# Reviewing nanobody changes against a Tox-ART-HYD1 domain

An arginine sits just past the end of a helix in this target, at the start of a loop rich in charged side chains. The target is a Tox-ART-HYD1 domain-containing protein from Gammaproteobacteria, possibly a single domain of it, and the binder is a 119-residue nanobody. All structures and binding effects described here came from model predictions, and none is an experimental finding.

Target sequence: MSCTRVRHYTNRKGSTAIKESGMIKAQDNNRFYVELANKKPLNQLEAETKYRIKEGRGRDYVETDVPTELLEWKVNPAYHTKELTVKGDVFLKNPEIIQRK

Starting nanobody: QVQLAETGGGLVQPGGARTLSCAASESISSIDWMGWYRQAPGKPRELVAEITRGGRTNYGDSLKGRFTISRDNAANTVNLQMNNLAPEDTALYYCNALLNDRSNRKDYWGQGTQVTVSS

Numbering runs sequentially along each chain, without an antibody scheme. A script chose the changes and applied each set to the running best. At first that was the starting nanobody, which could not be placed reliably on the target, so its residues had no assignable contacts.

## W33E

This change replaced the binder's Trp33, in CDR1, with glutamate. Benchmarked against the running best, the W33E variant ranked lower for predicted binding and was dropped. Its placement stayed uncertain. Trading a broad aromatic ring for a charge may have removed useful surface, but there were no contacts to confirm that.

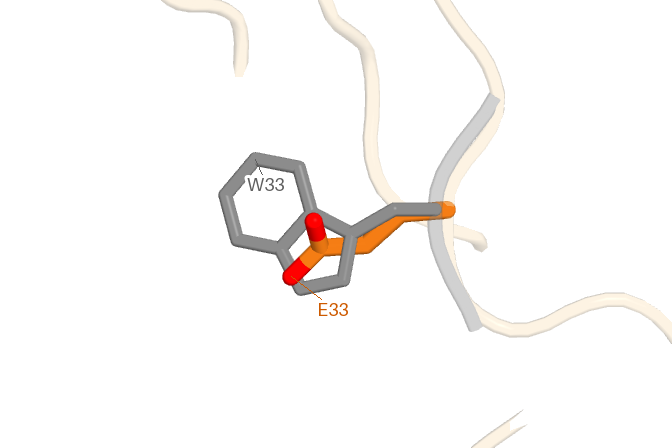
W33E, with no target residue near enough to draw; close-ups show the old side chain in gray, the new in orange and target residues in blue. Dashes in these pictures mark polar contacts in a single prediction; the discussion ignores those that don't recur across predictions.

## D101W/S103L

The binder's Asp101 and Ser103, small polar residues in CDR3, became tryptophan and leucine. As long as both were included, the binder was expected to underperform the running best. No dependable binding mode emerged, so adding hydrophobic bulk to this loop was not enough in itself.

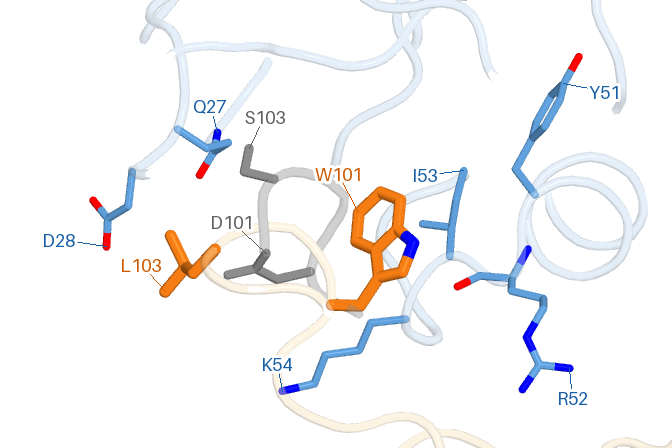
D101W/S103L beside target Gln27, Asp28 and Tyr51 through Lys54.

## G54R/R105Y

The binder gained an arginine in place of Gly54 in CDR2, while Arg105 in CDR3 became tyrosine. As far as predicted binding went, G54R/R105Y was detrimental. The complex remained ill defined, and the effects of the two changes could not be separated.

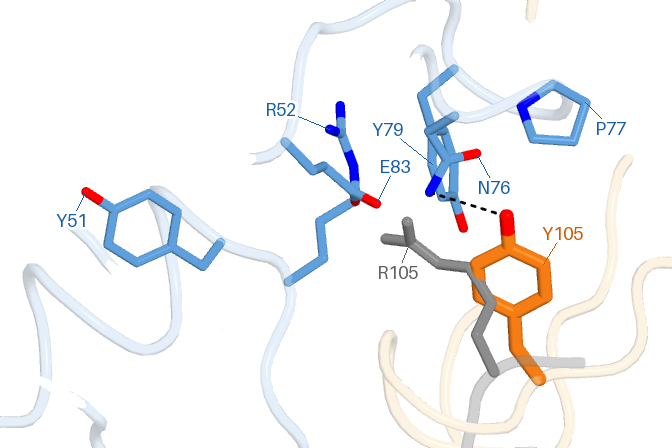
R105Y with target Tyr51, Arg52, Asn76, Tyr79 and Glu83.

## R56G

This variant removed the side chain of the binder's Arg56 in CDR2. On assessment, it underperformed the running best in computed binding. It still had no settled position on the target, leaving open whether lost charge or added flexibility was responsible.

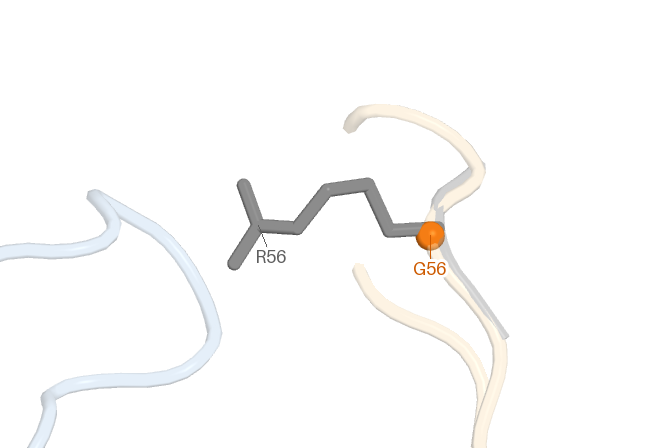
R56G, with no target residue close enough to appear.

## D32E/R53L/N100I/D107T

All three binder loops changed: Asp32 in CDR1 was lengthened, Arg53 in CDR2 became leucine, and Asn100 and Asp107 in CDR3 became isoleucine and threonine. Compared with the running best, the variant ranked lower for modelled binding. With no trustworthy interface, the decline could not be traced to any one change.

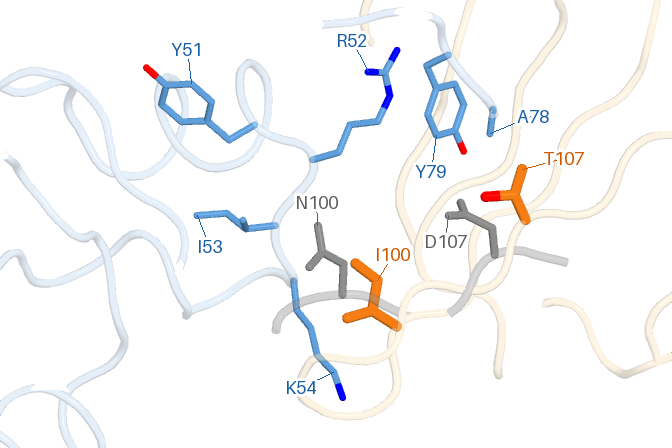
N100I and D107T alongside target Tyr51 through Lys54, Ala78 and Tyr79.

## D107R

Here the charge of the binder's Asp107, late in CDR3, was reversed. With D107R included, the binder was predicted to trail the running best. Its orientation was still unresolved. The result suggested that aspartate suited this position better than arginine, without showing why.

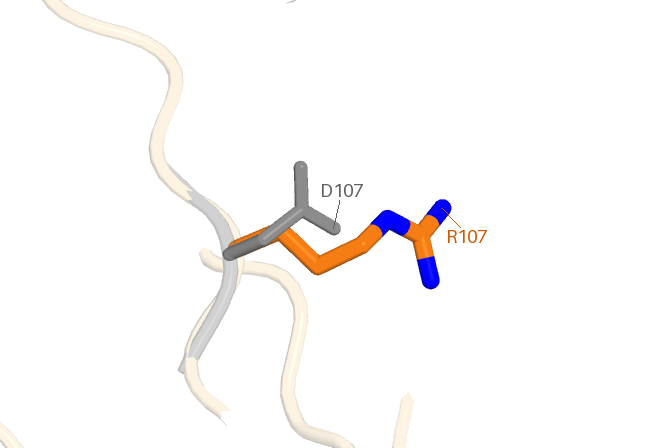
D107R, with no target residue within drawing range.

## R53G/N96D

The binder's Arg53 in CDR2 became glycine, and Asn96 at the base of CDR3 became aspartate. For binding the target, R53G/N96D was computed to be harmful. Both changes made the nanobody more negative, but it found no reliable placement that could link charge to the result.

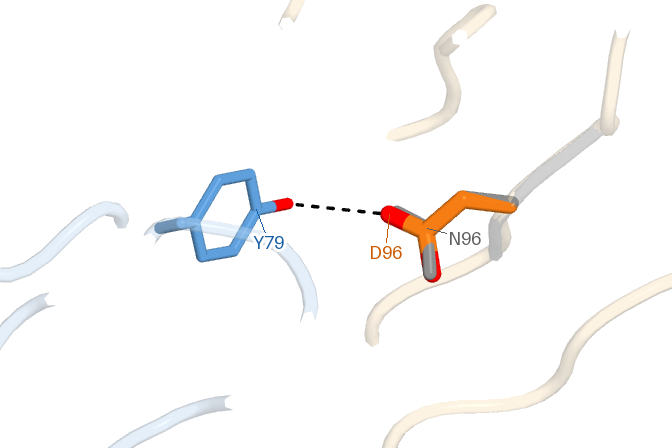
N96D next to target Tyr79.

## R56Q/D101N

Neutral amides replaced the binder's Arg56 in CDR2 and Asp101 in CDR3. When assessed, this binder fell short of the running best in predicted binding, and its placement remained doubtful. The result was consistent with the earlier cost of removing Arg56, although D101N could also have contributed.

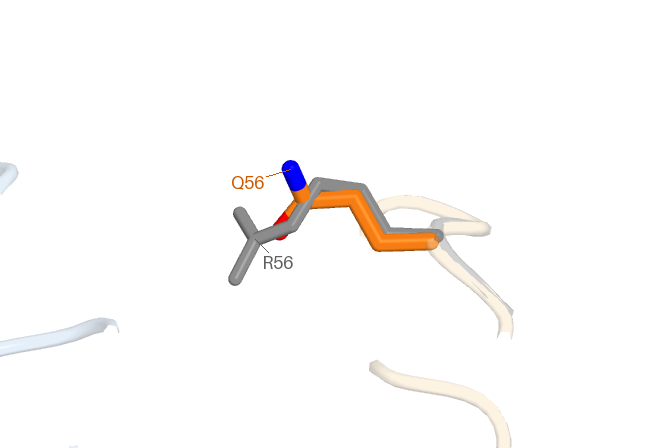
R56Q, with no target residue near enough to show.

## S103E

The binder's Ser103 in CDR3 became a longer, negatively charged glutamate. Benchmarked against the running best, the S103E variant ranked about equally for predicted binding. The charge seemed tolerated but yielded no clear interface, and the change was not kept.

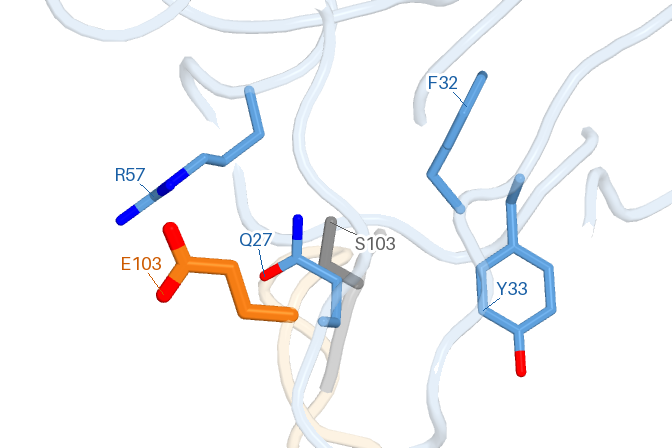
S103E among target Gln27, Phe32, Tyr33 and Arg57.

## T52F/D107N

Phenylalanine replaced the binder's Thr52 in CDR2, and asparagine replaced Asp107 in CDR3. As long as it carried this pair, the binder was expected to lag behind the running best. No credible complex was available to explain the loss, and the starting sequence stayed in place.

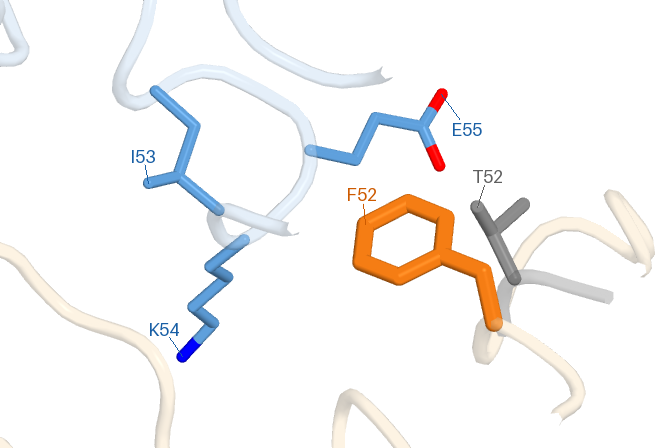
T52F near target Ile53, Lys54 and Glu55.

## R102W

The binder's Arg102, in the middle of CDR3 and without known partners, became tryptophan. As far as predicted binding went, R102W was highly beneficial, and this variant became the running best.

The nanobody now adopted a well-defined position. Its Trp102 nestled against the target's His8, Tyr9, Tyr33, Val34, Tyr51 and Ile53, and formed a backbone-to-backbone hydrogen bond with target Tyr33. This largely aromatic and aliphatic patch probably suited a flat, mostly nonpolar ring much better than a flexible charged chain. Because the change came alone, it could take the credit. Tryptophan at neighboring position 101, tried with S103L, had done nothing comparable, which suggested that the ring's exact location mattered.

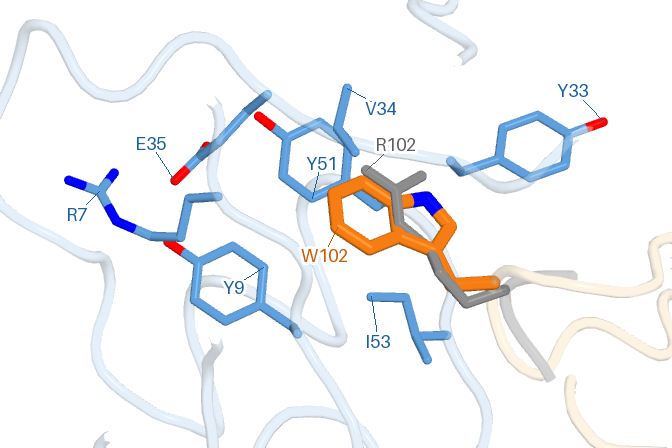
R102W with target Arg7, Tyr9, Tyr33, Val34, Glu35, Tyr51 and Ile53.

## L99Y/R105K

Both changes lay in the binder's CDR3. Leu99 had no lasting target contact. Arg105 rested against target Tyr33 and formed a salt bridge with target Glu83, but also lay close to the like-charged target Arg52. On assessment, the L99Y/R105K binder outperformed the running best in modelled binding and replaced it.

Binder Lys105 kept the Tyr33 contact and the salt bridge without the close approach to Arg52, while Tyr99 made no lasting contact. Reduced repulsion was a plausible reason for the gain, though an indirect effect of Tyr99 could not be excluded. The gain came even though binder Asn96 lost a hydrogen bond to target Tyr79 and binder Asp107 lost its packing against that ring.

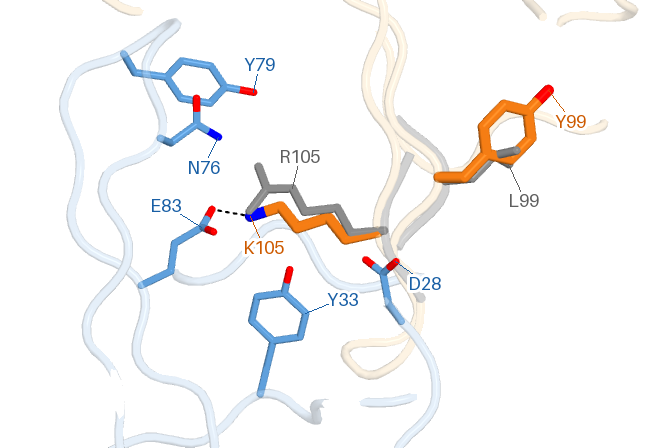
R105K and L99Y with target Asp28, Tyr33, Asn76, Tyr79 and Glu83.

## M34I/G54R/N104D/K106Y

The binder's Met34 in CDR1 and Lys106 in CDR3 had no persistent target partners. Gly54 in CDR2 hydrogen-bonded through its backbone to target Glu55. Asn104 in CDR3 lay against target Gln27 and Asp28 and bonded to the Asp28 backbone. Against the running best, the M34I/G54R/N104D/K106Y variant ranked higher for predicted binding, and all four changes were carried forward.

Binder Arg54 kept the backbone bond and added packing against Glu55. Asp104 retained the old contacts and gained hydrogen bonds to target Asn29, including its backbone, at the price of sitting near the negative Asp28. Tyr106 grazed target Asp28 and Asn29, Ile34 made no stable contact, and the binder's framework Pro44 now met target His80.

The added contacts may have outweighed the repulsion, but no single change could be credited. G54R had also appeared in an earlier, lower-ranked variant, with a different partner change and before Trp102 was present.

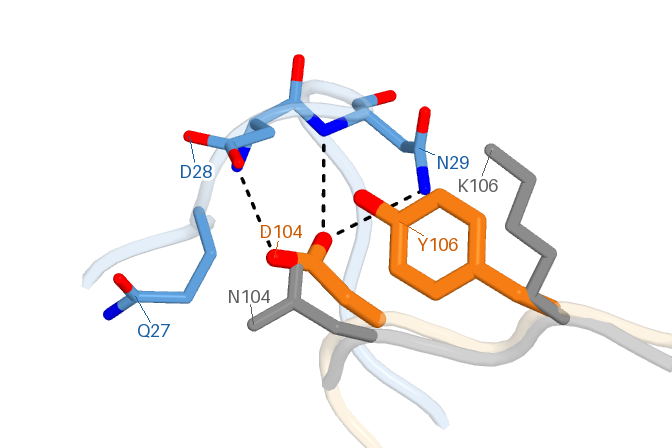
N104D and K106Y beside target Gln27, Asp28 and Asn29.

## R53G/R54E/R56P/N96R

In the binder's CDR2, Arg53 brushed target Glu55, Arg54 lay against it, and Arg56 touched target Leu45 while forming a salt bridge with target Glu48. Binder Asn96 in CDR3 hydrogen-bonded to target Arg52 and Tyr79. With these four changes included, the binder was predicted to fall far below the running best, and the variant was discarded.

The nanobody shifted to a different binding mode. Its Gly53, Pro56 and Arg96 made no sustained contacts, while Glu54 formed salt bridges with target Arg31 and Lys87 and lay near the like-charged target Glu72. Stripping positive charge from a loop facing glutamates, and introducing it beside Arg52, probably undermined the previous arrangement. The new salt bridges evidently did not compensate.

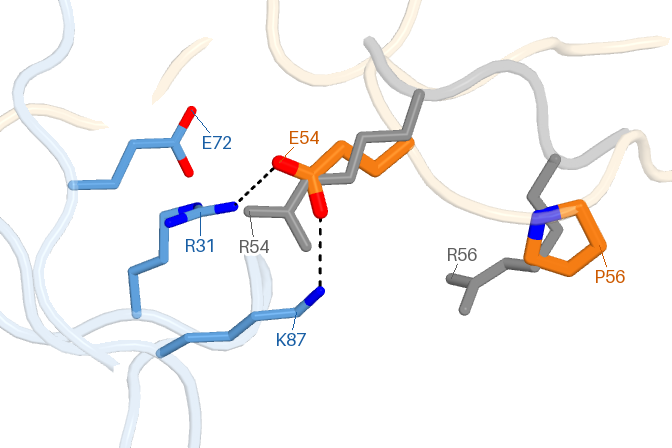
R54E and R56P with target Arg31, Glu72 and Lys87, the old binder overlaid on the new pose.

## D104S/Y106K

The binder's Asp104 contacted the target loop from Gln27 to Asn29, hydrogen bonds included, while Tyr106 only skimmed Asp28 and Asn29. In terms of computed binding, D104S/Y106K was detrimental, and it was not adopted.

Binder Ser104 touched and hydrogen-bonded to target Asp28 but lost Gln27 and Asn29, and Lys106 merely grazed Asp28. Removing the like-charge pairing therefore brought no net benefit. A broader hold on this loop may have mattered more, although the loss of Tyr106 could have played a part.

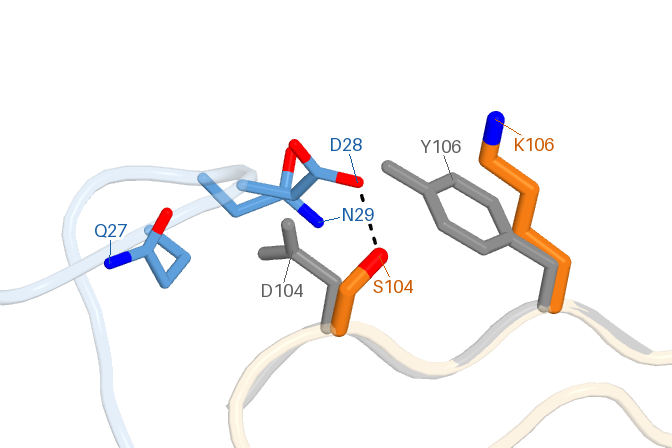
D104S/Y106K next to target Gln27, Asp28 and Asn29.

## D32T/E50G/L98Y/Y106K

The binder's Asp32 in CDR1 lay against target Lys54. Glu50 in CDR2 formed a salt bridge with target Arg52, and Leu98 in CDR3 pressed against the same arginine. Binder Tyr106 lightly touched target Asp28 and Asn29. When assessed, the variant badly underperformed the running best in predicted binding and was set aside.

It could no longer be placed with confidence, even with Trp102 present. A likely explanation was disruption around Arg52, since E50G removed its countercharge and L98Y put a larger ring beside it. Neither change was tested alone.

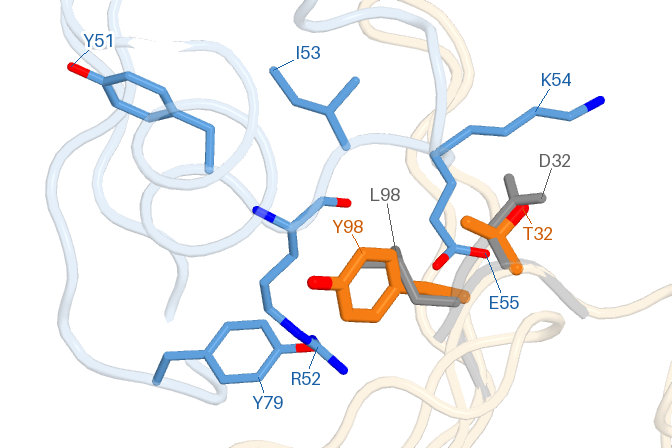
D32T and L98Y with target Tyr51 through Glu55 and Tyr79, the variant overlaid on the earlier design's pose.

## D32W/E50Q/R54E/N100S

Binder Asp32 touched target Lys54, binder Glu50 paired with target Arg52, and binder Arg54 lay against target Glu55. In CDR3, Asn100 rested on target Arg52 and hydrogen-bonded to the target backbone at Tyr51, Arg52 and Lys54. Benchmarked against the running best, the D32W/E50Q/R54E/N100S variant ranked much lower for modelled binding and was rejected.

Again no reliable interface survived. Glutamine could not supply the charge for the salt bridge, serine was probably too short to reproduce the Asn100 side-chain bonds, and glutamate at binder position 54 may have repelled Glu55. Both variants that lost their placement had altered Asp32 and Glu50, implicating those positions without isolating either.

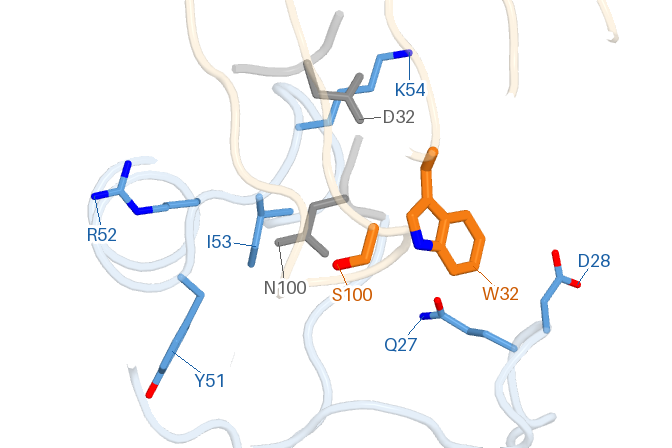
N100S and D32W with target Gln27, Asp28 and Tyr51 through Lys54.

## Y106N/D107F

In the binder's CDR3, Tyr106 had only glancing contact with target Asp28 and Asn29, and Asp107 hydrogen-bonded to target Tyr79. As long as Y106N/D107F was included, the binder was expected to underperform the running best, so the pair was not retained.

Binder Asn106 made no lasting contact. Phe107 settled against target Asn76, Ala78 and Tyr79 but gave up the hydrogen bond. Elsewhere, the binder's framework Tyr37 lost its hydrogen bond and packing with target Arg52, and binder Asn58 lost contact with target Thr49. The bulky ring may have nudged the nanobody away from those partners, though Y106N could also have contributed.

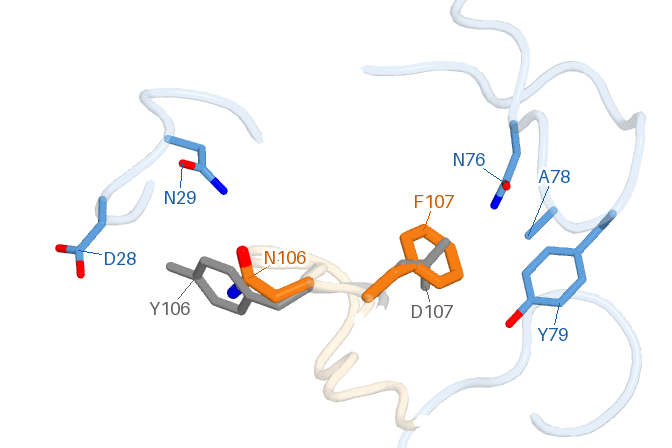
D107F and Y106N with target Asp28, Asn29, Asn76, Ala78 and Tyr79.

## The resulting design

The best design overall was the M34I/G54R/N104D/K106Y variant, which also carried R102W and L99Y/R105K. It ranked far above the starting nanobody for predicted binding and had a confidently modelled interface.

Final nanobody: QVQLAETGGGLVQPGGARTLSCAASESISSIDWIGWYRQAPGKPRELVAEITRRGRTNYGDSLKGRFTISRDNAANTVNLQMNNLAPEDTALYYCNALYNDWSDKYDYWGQGTQVTVSS

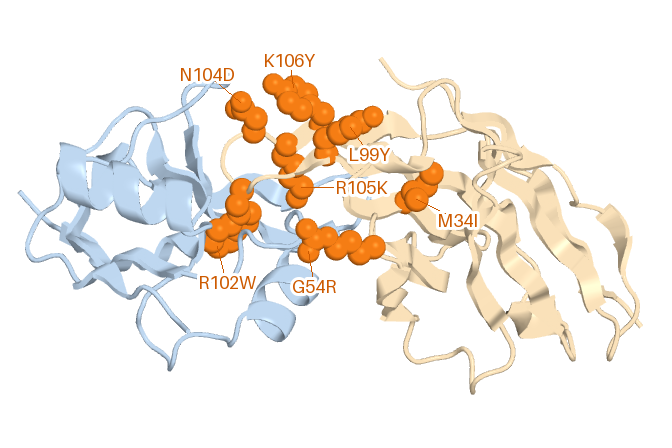
The whole final complex, with the target in pale blue, the binder in pale orange and side chains that differ from the start as orange spheres.

## What this target wants from a binder

Above all, the predictions favored tryptophan at binder position 102, set against the target patch of His8, Tyr9, Tyr33, Val34, Tyr51 and Ile53. It was the only improvement traced to a single change.

They also favored keeping the partners of target Arg52: an acid at binder position 50, hydrogen bonds from Tyr37 and Asn96, and packing from Leu98. Binder Trp33 and Asn100 both lay against that arginine and bonded to the target backbone around it, while binder Asp32 met target Lys54.

Around these anchors, the modelled interface favored arginines at binder positions 54 and 56, facing target Glu55 and Glu48, and lysine at 105, between target Tyr33 and Glu83. Aspartate suited binder position 104, against the target's Gln27 to Asn29 loop, and position 107, against target Tyr79. Every variant that replaced Asp107 ranked lower for predicted binding. Most of these preferences rested on grouped changes, and the value of binder Ile34, Tyr99 and Tyr106 remained uncertain.

The predictions argued against stripping CDR2 of its arginines, neutralizing binder Glu50, bringing positive charge close to target Arg52, or trading the polar contacts at binder positions 100 and 107 for hydrophobic bulk.